# Swapping side chains on a nanobody against an archaeal Rieske protein

The target is a Rieske domain-containing protein from Archaea, and the sequence used here may be just one domain of it. Its binding site is a mostly helical surface where an acidic cluster sits beside a nonpolar patch.

Target sequence: MEYGKIWFGEDSESEEEPKRDRTFFERVEHRKYRTPDGDTVKVKITEYEVKILYSNGAVEIISIEKLRVCPECLKEGLLPFTSSHVCPIHGIGTIPYDPDDFYAMEVAFNK

Starting nanobody (VHH): EVQLQASGGGLVQPGGSLRLSCAASGISLTHYSMSWYRQAPGKQREVVATIFSKGGTIYQDSVEGRFTISRDMAKNTVYLQMNSLKPEDTAVYFCNAIKSRPERQSYWGQGTQVTVSS

In silico complex, binder last:
Amino acid sequence: MEYGKIWFGEDSESEEEPKRDRTFFERVEHRKYRTPDGDTVKVKITEYEVKILYSNGAVEIISIEKLRVCPECLKEGLLPFTSSHVCPIHGIGTIPYDPDDFYAMEVAFNK
Amino acid sequence: EVQLQASGGGLVQPGGSLRLSCAASGISLTHYSMSWYRQAPGKQREVVATIFSKGGTIYQDSVEGRFTISRDMAKNTVYLQMNSLKPEDTAVYFCNAIKSRPERQSYWGQGTQVTVSS
């Protein structure tokens, strides 16, 4: 019987080891966004924080409690996450990140 | 069983108004984001307006200022008030319910026809 294991995301191919294997794992989501100059930014979303990996190797971490979203950035496929109340790109107000609604936002903007 | 029942479509002249309703059963709107989509003949289905579980709203650019999405939590019903209707708004309108967590869930209603013609 398997018990206790760590996953990244849903049912990735789990590799069964013949010995003890943990079945519990943390839900993790991954995203890619662009910067205004066209670079790709990788984002790891957990229940506690967003980790942003820039192409130059720099890492930014924003706790879920402080995390905000620029709706216009999300609509354009740009990195939408910030801790600022004002979007640095669009100059509009940001909204608090809500894990209960974020997937619906993505669906609504992804034609 | 989850059901979304859209109604309120019809024939209206340009500049007119209609209110669509989407009555939900089997889910509580407290936990779901609700969207209106539309599909014109030969075109892809597109999102028109969304009201999130916490009450925030977004609109497609072409309808912002003319359409208003709202909900009545006591009736478990979502509305789309459509003002200043144009022939380009002619389509079948569908409601959609999405829950992001703990698992992604999505439900669709039957469509209601909106026809705007001179």
């Amino acid at each position: 019987m398997e018990y206790g294991k760590i996953w990244f995301g849903e049912d990735s191919e789990s590799e069964e080891e013949p010995k003890r294997d943990r079945t519990f794992f943390e839900r993790v989501e991954h995203r890619k966004y662009r910067t205004p100059d066209g670079d790709t930014v990788k984002v790891k979303i957990t229940e506690y924080e967003v980790k942003i990996l820039y192409s130059n190797g720099a890492v930014e971490i924003i706790s879920i409690e402080k995390l905000r979203v620029c709706p216009e950035c999300l609509k354009e496929g740009l990195l939408p996450f910030t801790s600022s109340h004002v979007c640095p790109i669009h100059g509009i107000g940001t909204i608090p990140y809500d894990p209960d609604d974020f997937y619906a936002m993505e669906v609504a903007f992804n034609k | 069983e989850v059901q979304l029942q859209a109604s309120g479509g019809g024939l209206v002249q340009p500049g007119g108004s209609l209110r669509l309703s989407c009555a939900a059963s089997g889910i509580s709107l407290t936990h779901y984001s609700m969207s209106w989509y539309r599909q014109a003949p030969g075109k892809q289905r597109e999102v028109v307006a969304t009201i999130f579980s916490k009450g925030g709203t977004i609109y497609q650019d072409s309808v912002e200022g003319r359409f208003t999405i709202s909900r009545d939590m006591a009736k478990n019903t979502v509305y789309l008030q459509m003002n200043s209707l144009k022939p380009e708004d002619t389509a079948v309108y569908f409601c959609n319910a999405i829950k992001s967590r703990p698992e992604r869930q999505s439900y669709w209603g039957q469509g209601t026809q909106v026809t705007v013609s001179s």

Numbering runs sequentially along each chain, without an antibody scheme. The target's acidic cluster is D98, D100 and D101, and its nonpolar patch includes Y103, A104, M105, V107, A108 and F109. The nanobody meets them mainly through its CDR2 and CDR3 loops.

Each trial makes one or more swaps in the current lead, the best design so far, and is compared with it. All structures and changes in binding come from computation, not from experiment.

## Trial 1: R101S

R101S, in CDR3, is predicted to bind worse. The arginine rests against target P99, and with serine the nanobody can no longer be placed reliably. Losing that long side chain may remove useful support, so the starting design stays.

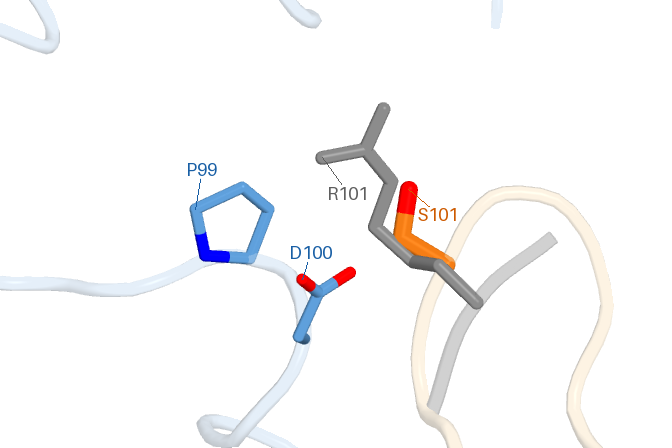
R101S near target P99 and D100, with the old side chain in gray, the new one in orange and target residues in blue. Here and below, any dashes link polar atoms that lie close in one sampled model; the text follows the consensus of the predictions, so the two can differ.

## Trial 2: G56Y

The CDR2 swap G56Y is predicted to be advantageous. Glycine makes no consistent contact, whereas tyrosine reaches target I95, plausibly burying extra nonpolar surface. Elsewhere, CDR3 rearranges its hydrogen bonds and binder K54 loses its salt bridge to target D100. This becomes the current lead.

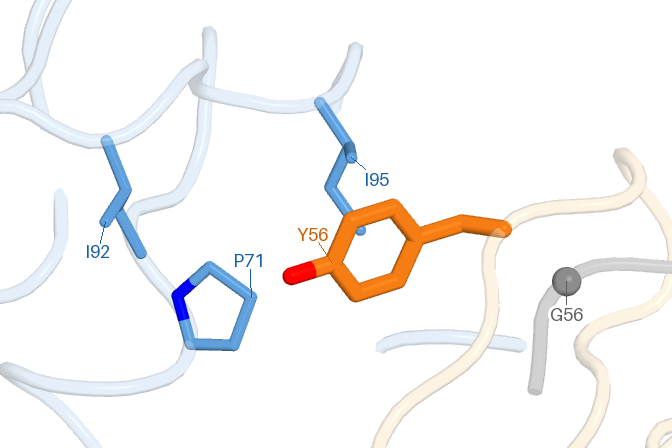
G56Y with target P71, I92 and I95.

## Trial 3: K54G+I98L+P102G

Combining K54G in CDR2 with I98L+P102G in CDR3 is predicted to be very damaging. In the current lead, the lysine pairs with target D98, the isoleucine lies against target Y103, A104 and V107, and the proline grazes target R27. The variant has no dependable binding pose. The glycines may loosen both loops, but no swap can be blamed individually, and none is kept.

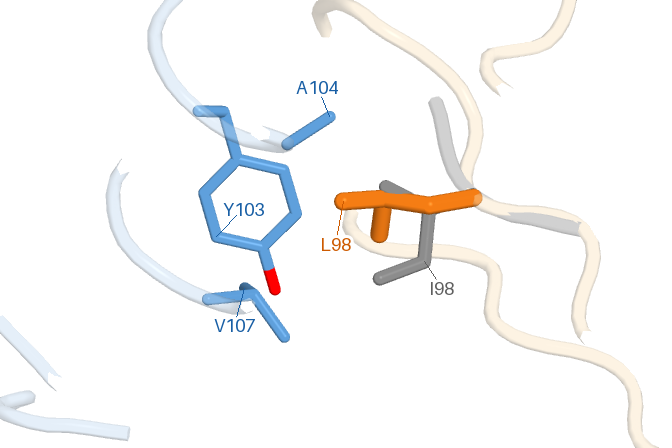
I98L laid onto the earlier design's pose, beside target Y103, A104 and V107.

## Trial 4: S53E

With S53E in CDR2, the nanobody is predicted to bind worse. Serine hydrogen-bonds to target D101 through both backbone and side chain. Glutamate keeps only the backbone bond and brings a negative charge close to target D98, D100 and D101. Repulsion is the likely cost, and the swap is dropped.

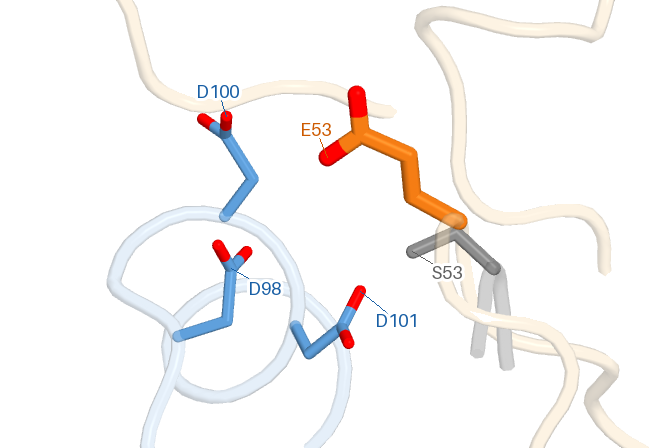
S53E beside target D98, D100 and D101.

## Trial 5: T50K+Y56N+S100G

Much worse binding is predicted for T50K+Y56N+S100G. Beforehand, the CDR2 threonine brushes target A108 and the tyrosine covers target I95, while the CDR3 serine touches target Y103 and makes a backbone hydrogen bond to target D100. Afterward, the nanobody's placement is too uncertain to read new contacts or separate the causes. The current lead stands.

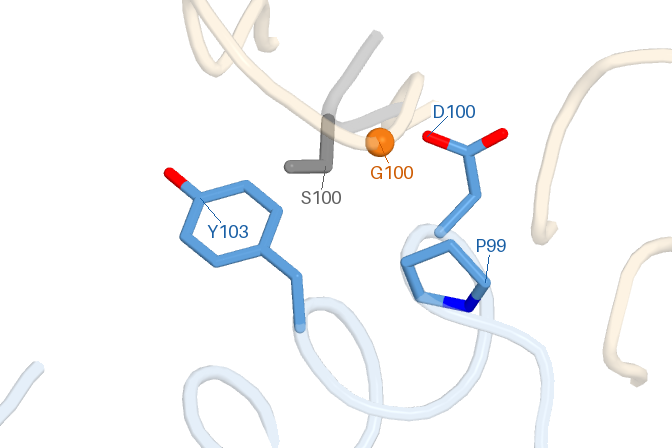
S100G laid onto the earlier design's pose, with target P99, D100 and Y103.

## Trial 6: F52L

F52L, in CDR2, is predicted to bind better. Leucine touches the same target residues as phenylalanine: D101, A104 and M105. Nearby, binder I58 gains contact with target M105 and A108, although CDR3 loses backbone hydrogen bonds to target D100. The smaller side chain may let CDR2 settle more closely against the helix. F52L joins G56Y in the current lead.

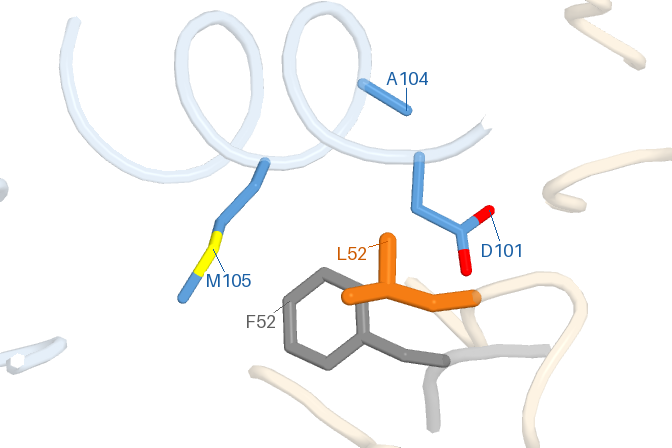
F52L with target D101, A104 and M105.

## Trial 7: S33V+K54S+I58F

Together, S33V+K54S+I58F are predicted to be damaging. In CDR1, valine touches target D100 and A104 but cannot make serine's hydrogen bond to target D101. In CDR2, K54S removes the salt bridge to target D98, while I58F adds target Y3 to that position's contacts. The pose shifts, and framework residues V47 and D61 let go of target A108 and K75, respectively. The new contacts apparently fail to repay the losses, and the set is discarded.

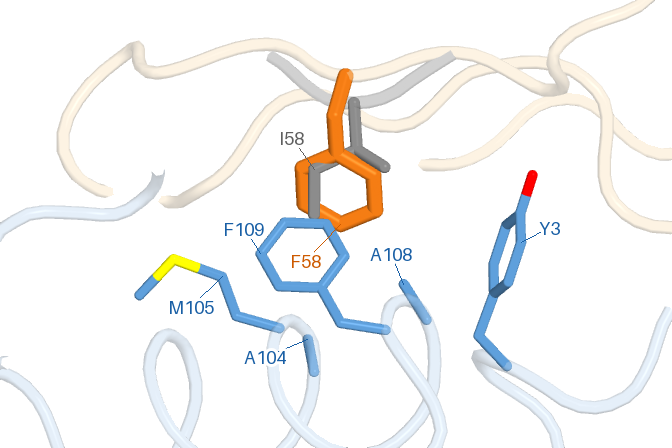
I58F with target Y3, M105, A108 and F109, the old binder laid onto the new pose.

## Trial 8: S53K+I98L+S100V

The design carrying S53K+I98L+S100V is predicted to bind better. In CDR2, lysine gives up serine's side-chain hydrogen bond to target D101 but forms salt bridges with target D98 and D100, a natural match for the acidic cluster. Neighboring binder K54 loses its own bridge to target D98.

In CDR3, leucine touches target Y103 and A104, where isoleucine by now reaches only Y103. S100V extends contact from target D100 to P99 and Y103 as well, and its backbone hydrogen bond moves from target R27 to D100. Both charge pairing and nonpolar packing may contribute. All three swaps are carried forward and share the credit.

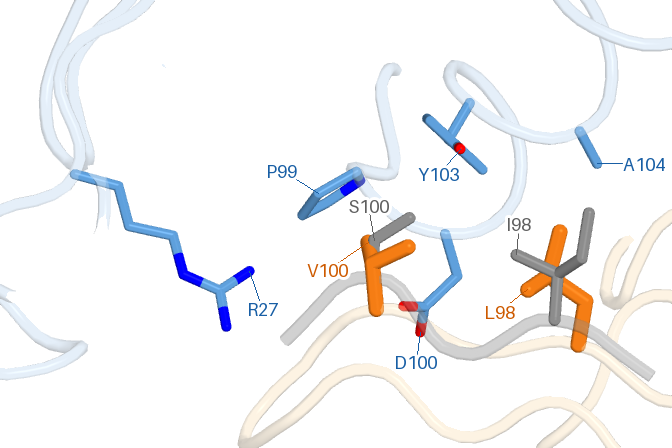
S100V and I98L with target R27, P99, D100, Y103 and A104.

## Trial 9: L52R+Y56N+K99N

L52R+Y56N+K99N is predicted to bind far worse. In the current lead, the CDR2 leucine sits against target D101 and M105, the tyrosine now rests on target P71, and the CDR3 lysine touches target D100. No trustworthy pose emerges for the variant. Putting strongly polar groups at the CDR2 packing positions is one possible cause, and the swaps are left behind.

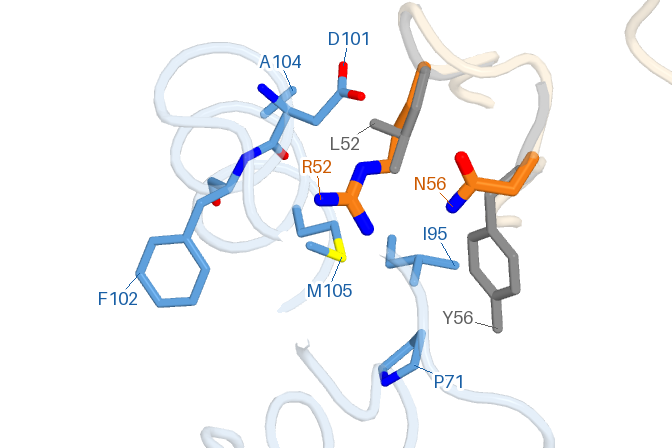
L52R and Y56N laid onto the earlier design's pose, near target P71, I95, D101 and M105.

## Trial 10: K53R

The CDR2 swap K53R is predicted to be damaging. Arginine keeps the salt bridge to target D98 and the backbone bond to target D101, but loses lysine's bridge to target D100 and its close fit against D100 and D101. Positive charge alone seems insufficient, perhaps because arginine's broad, flat tip fits the cluster less well. Lysine stays.

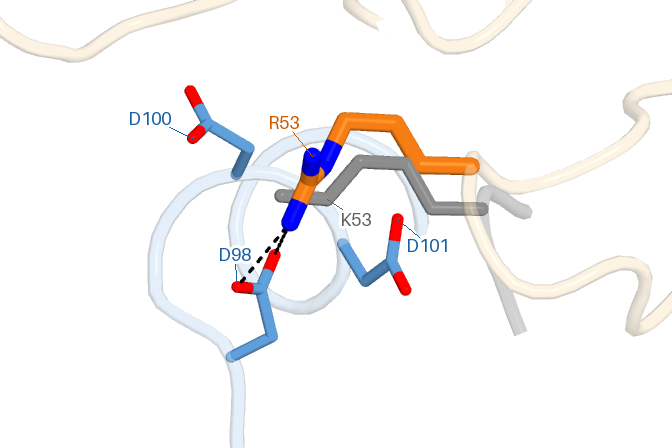
K53R with target D98, D100 and D101.

## Trial 11: L52Y+I58P+L98Y

The prediction for L52Y+I58P+L98Y is worse binding. In CDR2, L52Y adds contact with target A104, while proline loses isoleucine's hold on target M105, A108 and F109. In CDR3, L98Y trades target Y103 for V107. The pose moves, and binder S33 loses its hydrogen bond to target D101. The missing isoleucine is a reasonable suspect, though the bulkier tyrosines could also matter. The current lead is unchanged.

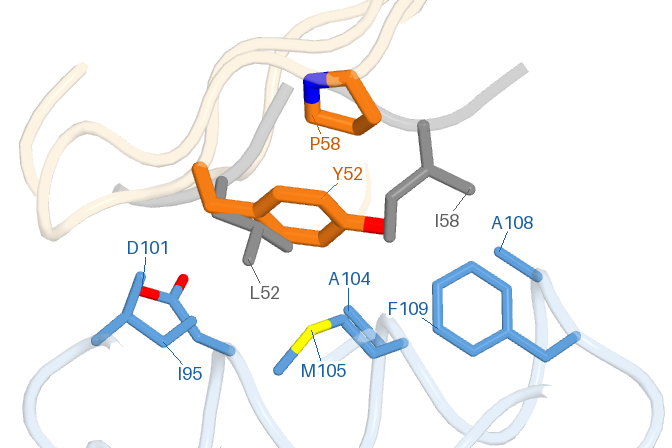
L52Y and I58P with target D101, A104, M105, A108 and F109.

## Trial 12: K54A

K54A, in CDR2, is predicted to be advantageous. At this point the lysine touches target P96 and has no salt bridge. Alanine drops that contact and keeps the backbone hydrogen bond to target D101, so the contacts do not explain the gain. A long, unpaired lysine may simply be a burden now that binder K53 serves the acidic cluster. K54A enters the current lead.

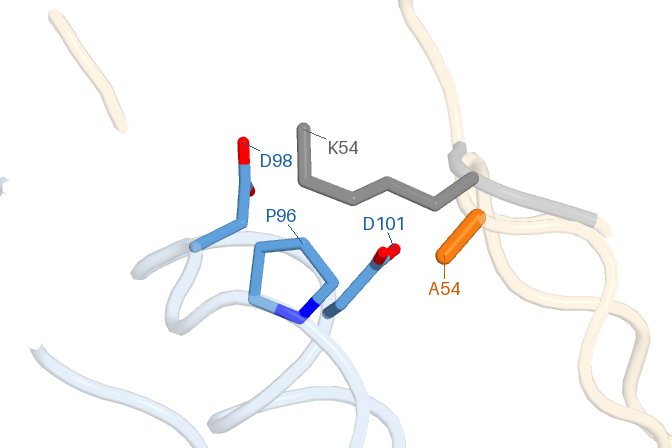
K54A beside target P96, D98 and D101.

## Trial 13: K99R

In CDR3, K99R is predicted to be tolerated, with binding about the same. Lysine lies against target D100, while arginine only skims it, which suggests that the closeness of this contact matters little. The current lead keeps its lysine.

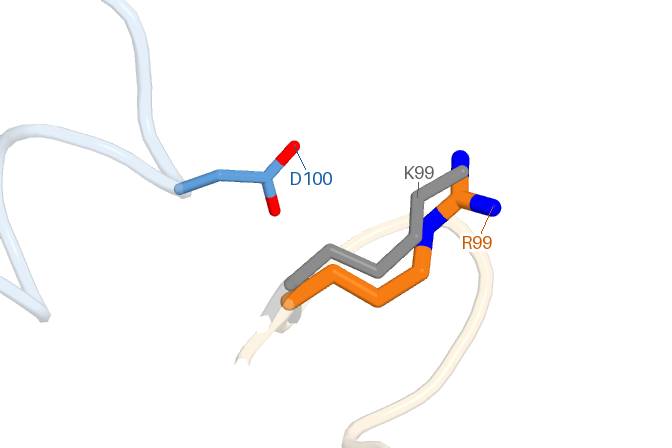
K99R next to target D100.

## Trial 14: S33R

The CDR1 variant S33R is predicted to bind worse. Arginine touches target A104 in place of serine's hydrogen bond to target D101. The pose shifts, separating binder I58 from target F109 and binder L98 from target Y103, despite new contacts elsewhere in CDR2. Like the earlier set containing S33V, this points to a preference for a small hydrogen-bonding residue. Serine remains.

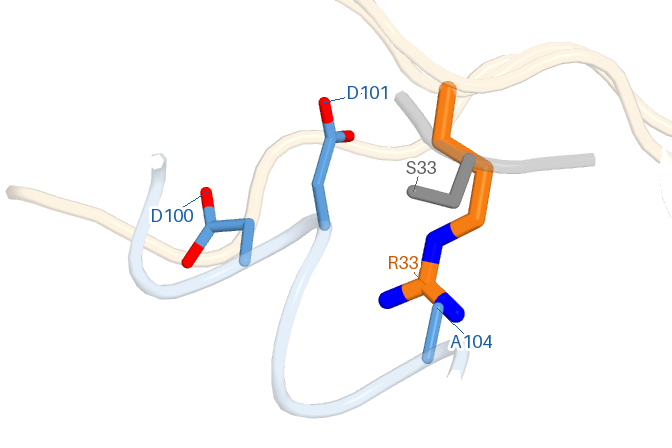
S33R with target D100, D101 and A104.

## Trial 15: R104N

R104N, in CDR3, leaves predicted binding about the same. In the current lead, this arginine makes only glancing contact with target Y103, and asparagine makes no lasting contact at all. There seems to be little to lose here, and the swap is not adopted.

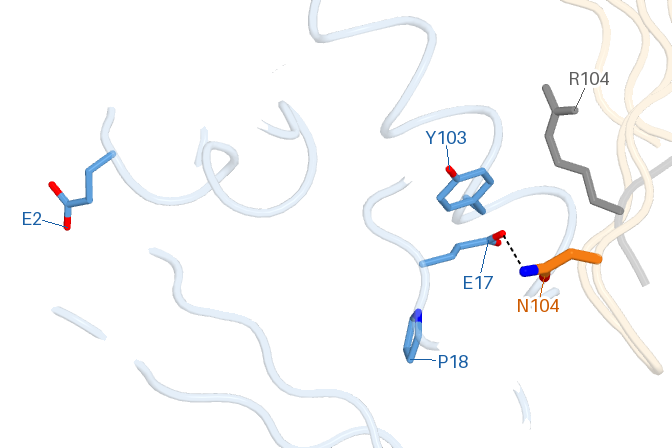
R104N with target E2, E17, P18 and Y103.

## Trial 16: L52N+V100S+R101H

The set L52N+V100S+R101H is predicted to be highly damaging. It replaces the CDR2 leucine against target D101 and M105, the CDR3 valine against target P99, D100 and Y103, and the CDR3 arginine that pairs with target E29 and lies along target R27 and P99. The variant cannot be positioned with confidence. Lost packing and charge pairing probably add up, and none of these swaps is retained.

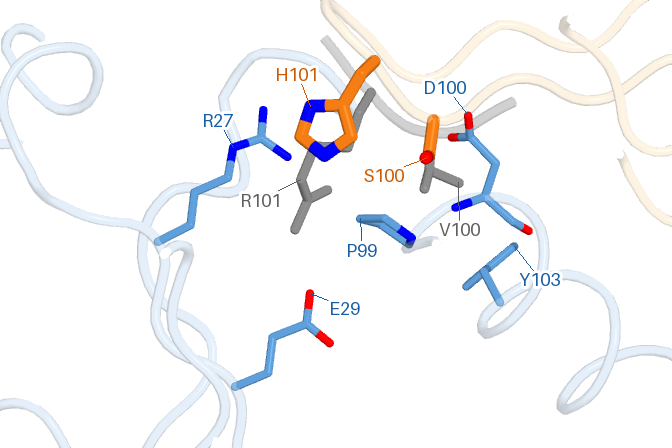
V100S and R101H laid onto the earlier design's pose, with target R27, E29, P99, D100 and Y103.

## The final design

The best design overall comes from trial 12 and carries F52L+S53K+K54A+G56Y+I98L+S100V. It is predicted to bind far better than the starting nanobody, and its interface is modelled with confidence.

Final sequence: EVQLQASGGGLVQPGGSLRLSCAASGISLTHYSMSWYRQAPGKQREVVATILKAGYTIYQDSVEGRFTISRDMAKNTVYLQMNSLKPEDTAVYFCNALKVRPERQSYWGQGTQVTVSS

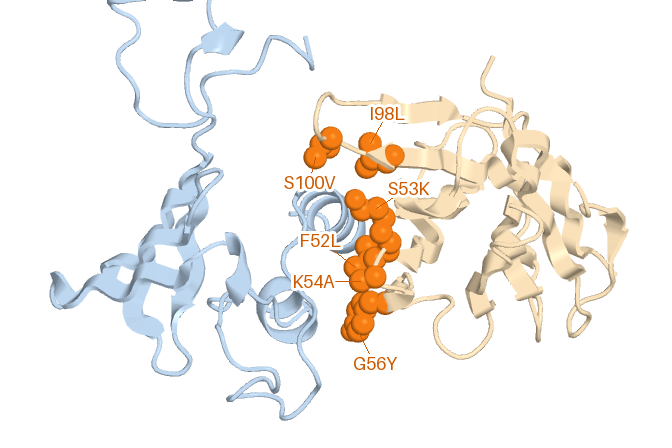
The whole final complex, with the target in pale blue, the binder in pale orange and side chains that differ from the start as orange spheres.

## What this target wants from a binder

At the acidic cluster, the predictions favor a well-placed positive charge backed by hydrogen bonds. Binder K53 bridges target D98 and D100, while binder S33 and the backbone at positions 53 and 54 hold target D101. With K53 present, alanine is preferred to another lysine at 54.

Around that polar center, they favor nonpolar side chains of moderate size. Binder L52 and I58, with framework V47, cover target M105, A108 and F109 between them, while binder L98 and V100 cover target P99, Y103 and A104. Binder position 56 has room for a tyrosine reaching toward target I95 or P71. Binder R101 appears worth keeping for its contact with target P99 and its bridge to target E29, and framework D61 adds a bridge to target K75. Binder positions 99 and 104 each tolerate the single swap tried there.

The predictions argue against glutamate or arginine at binder position 53, arginine at 33 and serine at 101. Less directly, because the evidence comes from combined swaps, they also warn against new glycines in the binding loops, proline at 58, and strongly polar replacements at 52 and 56.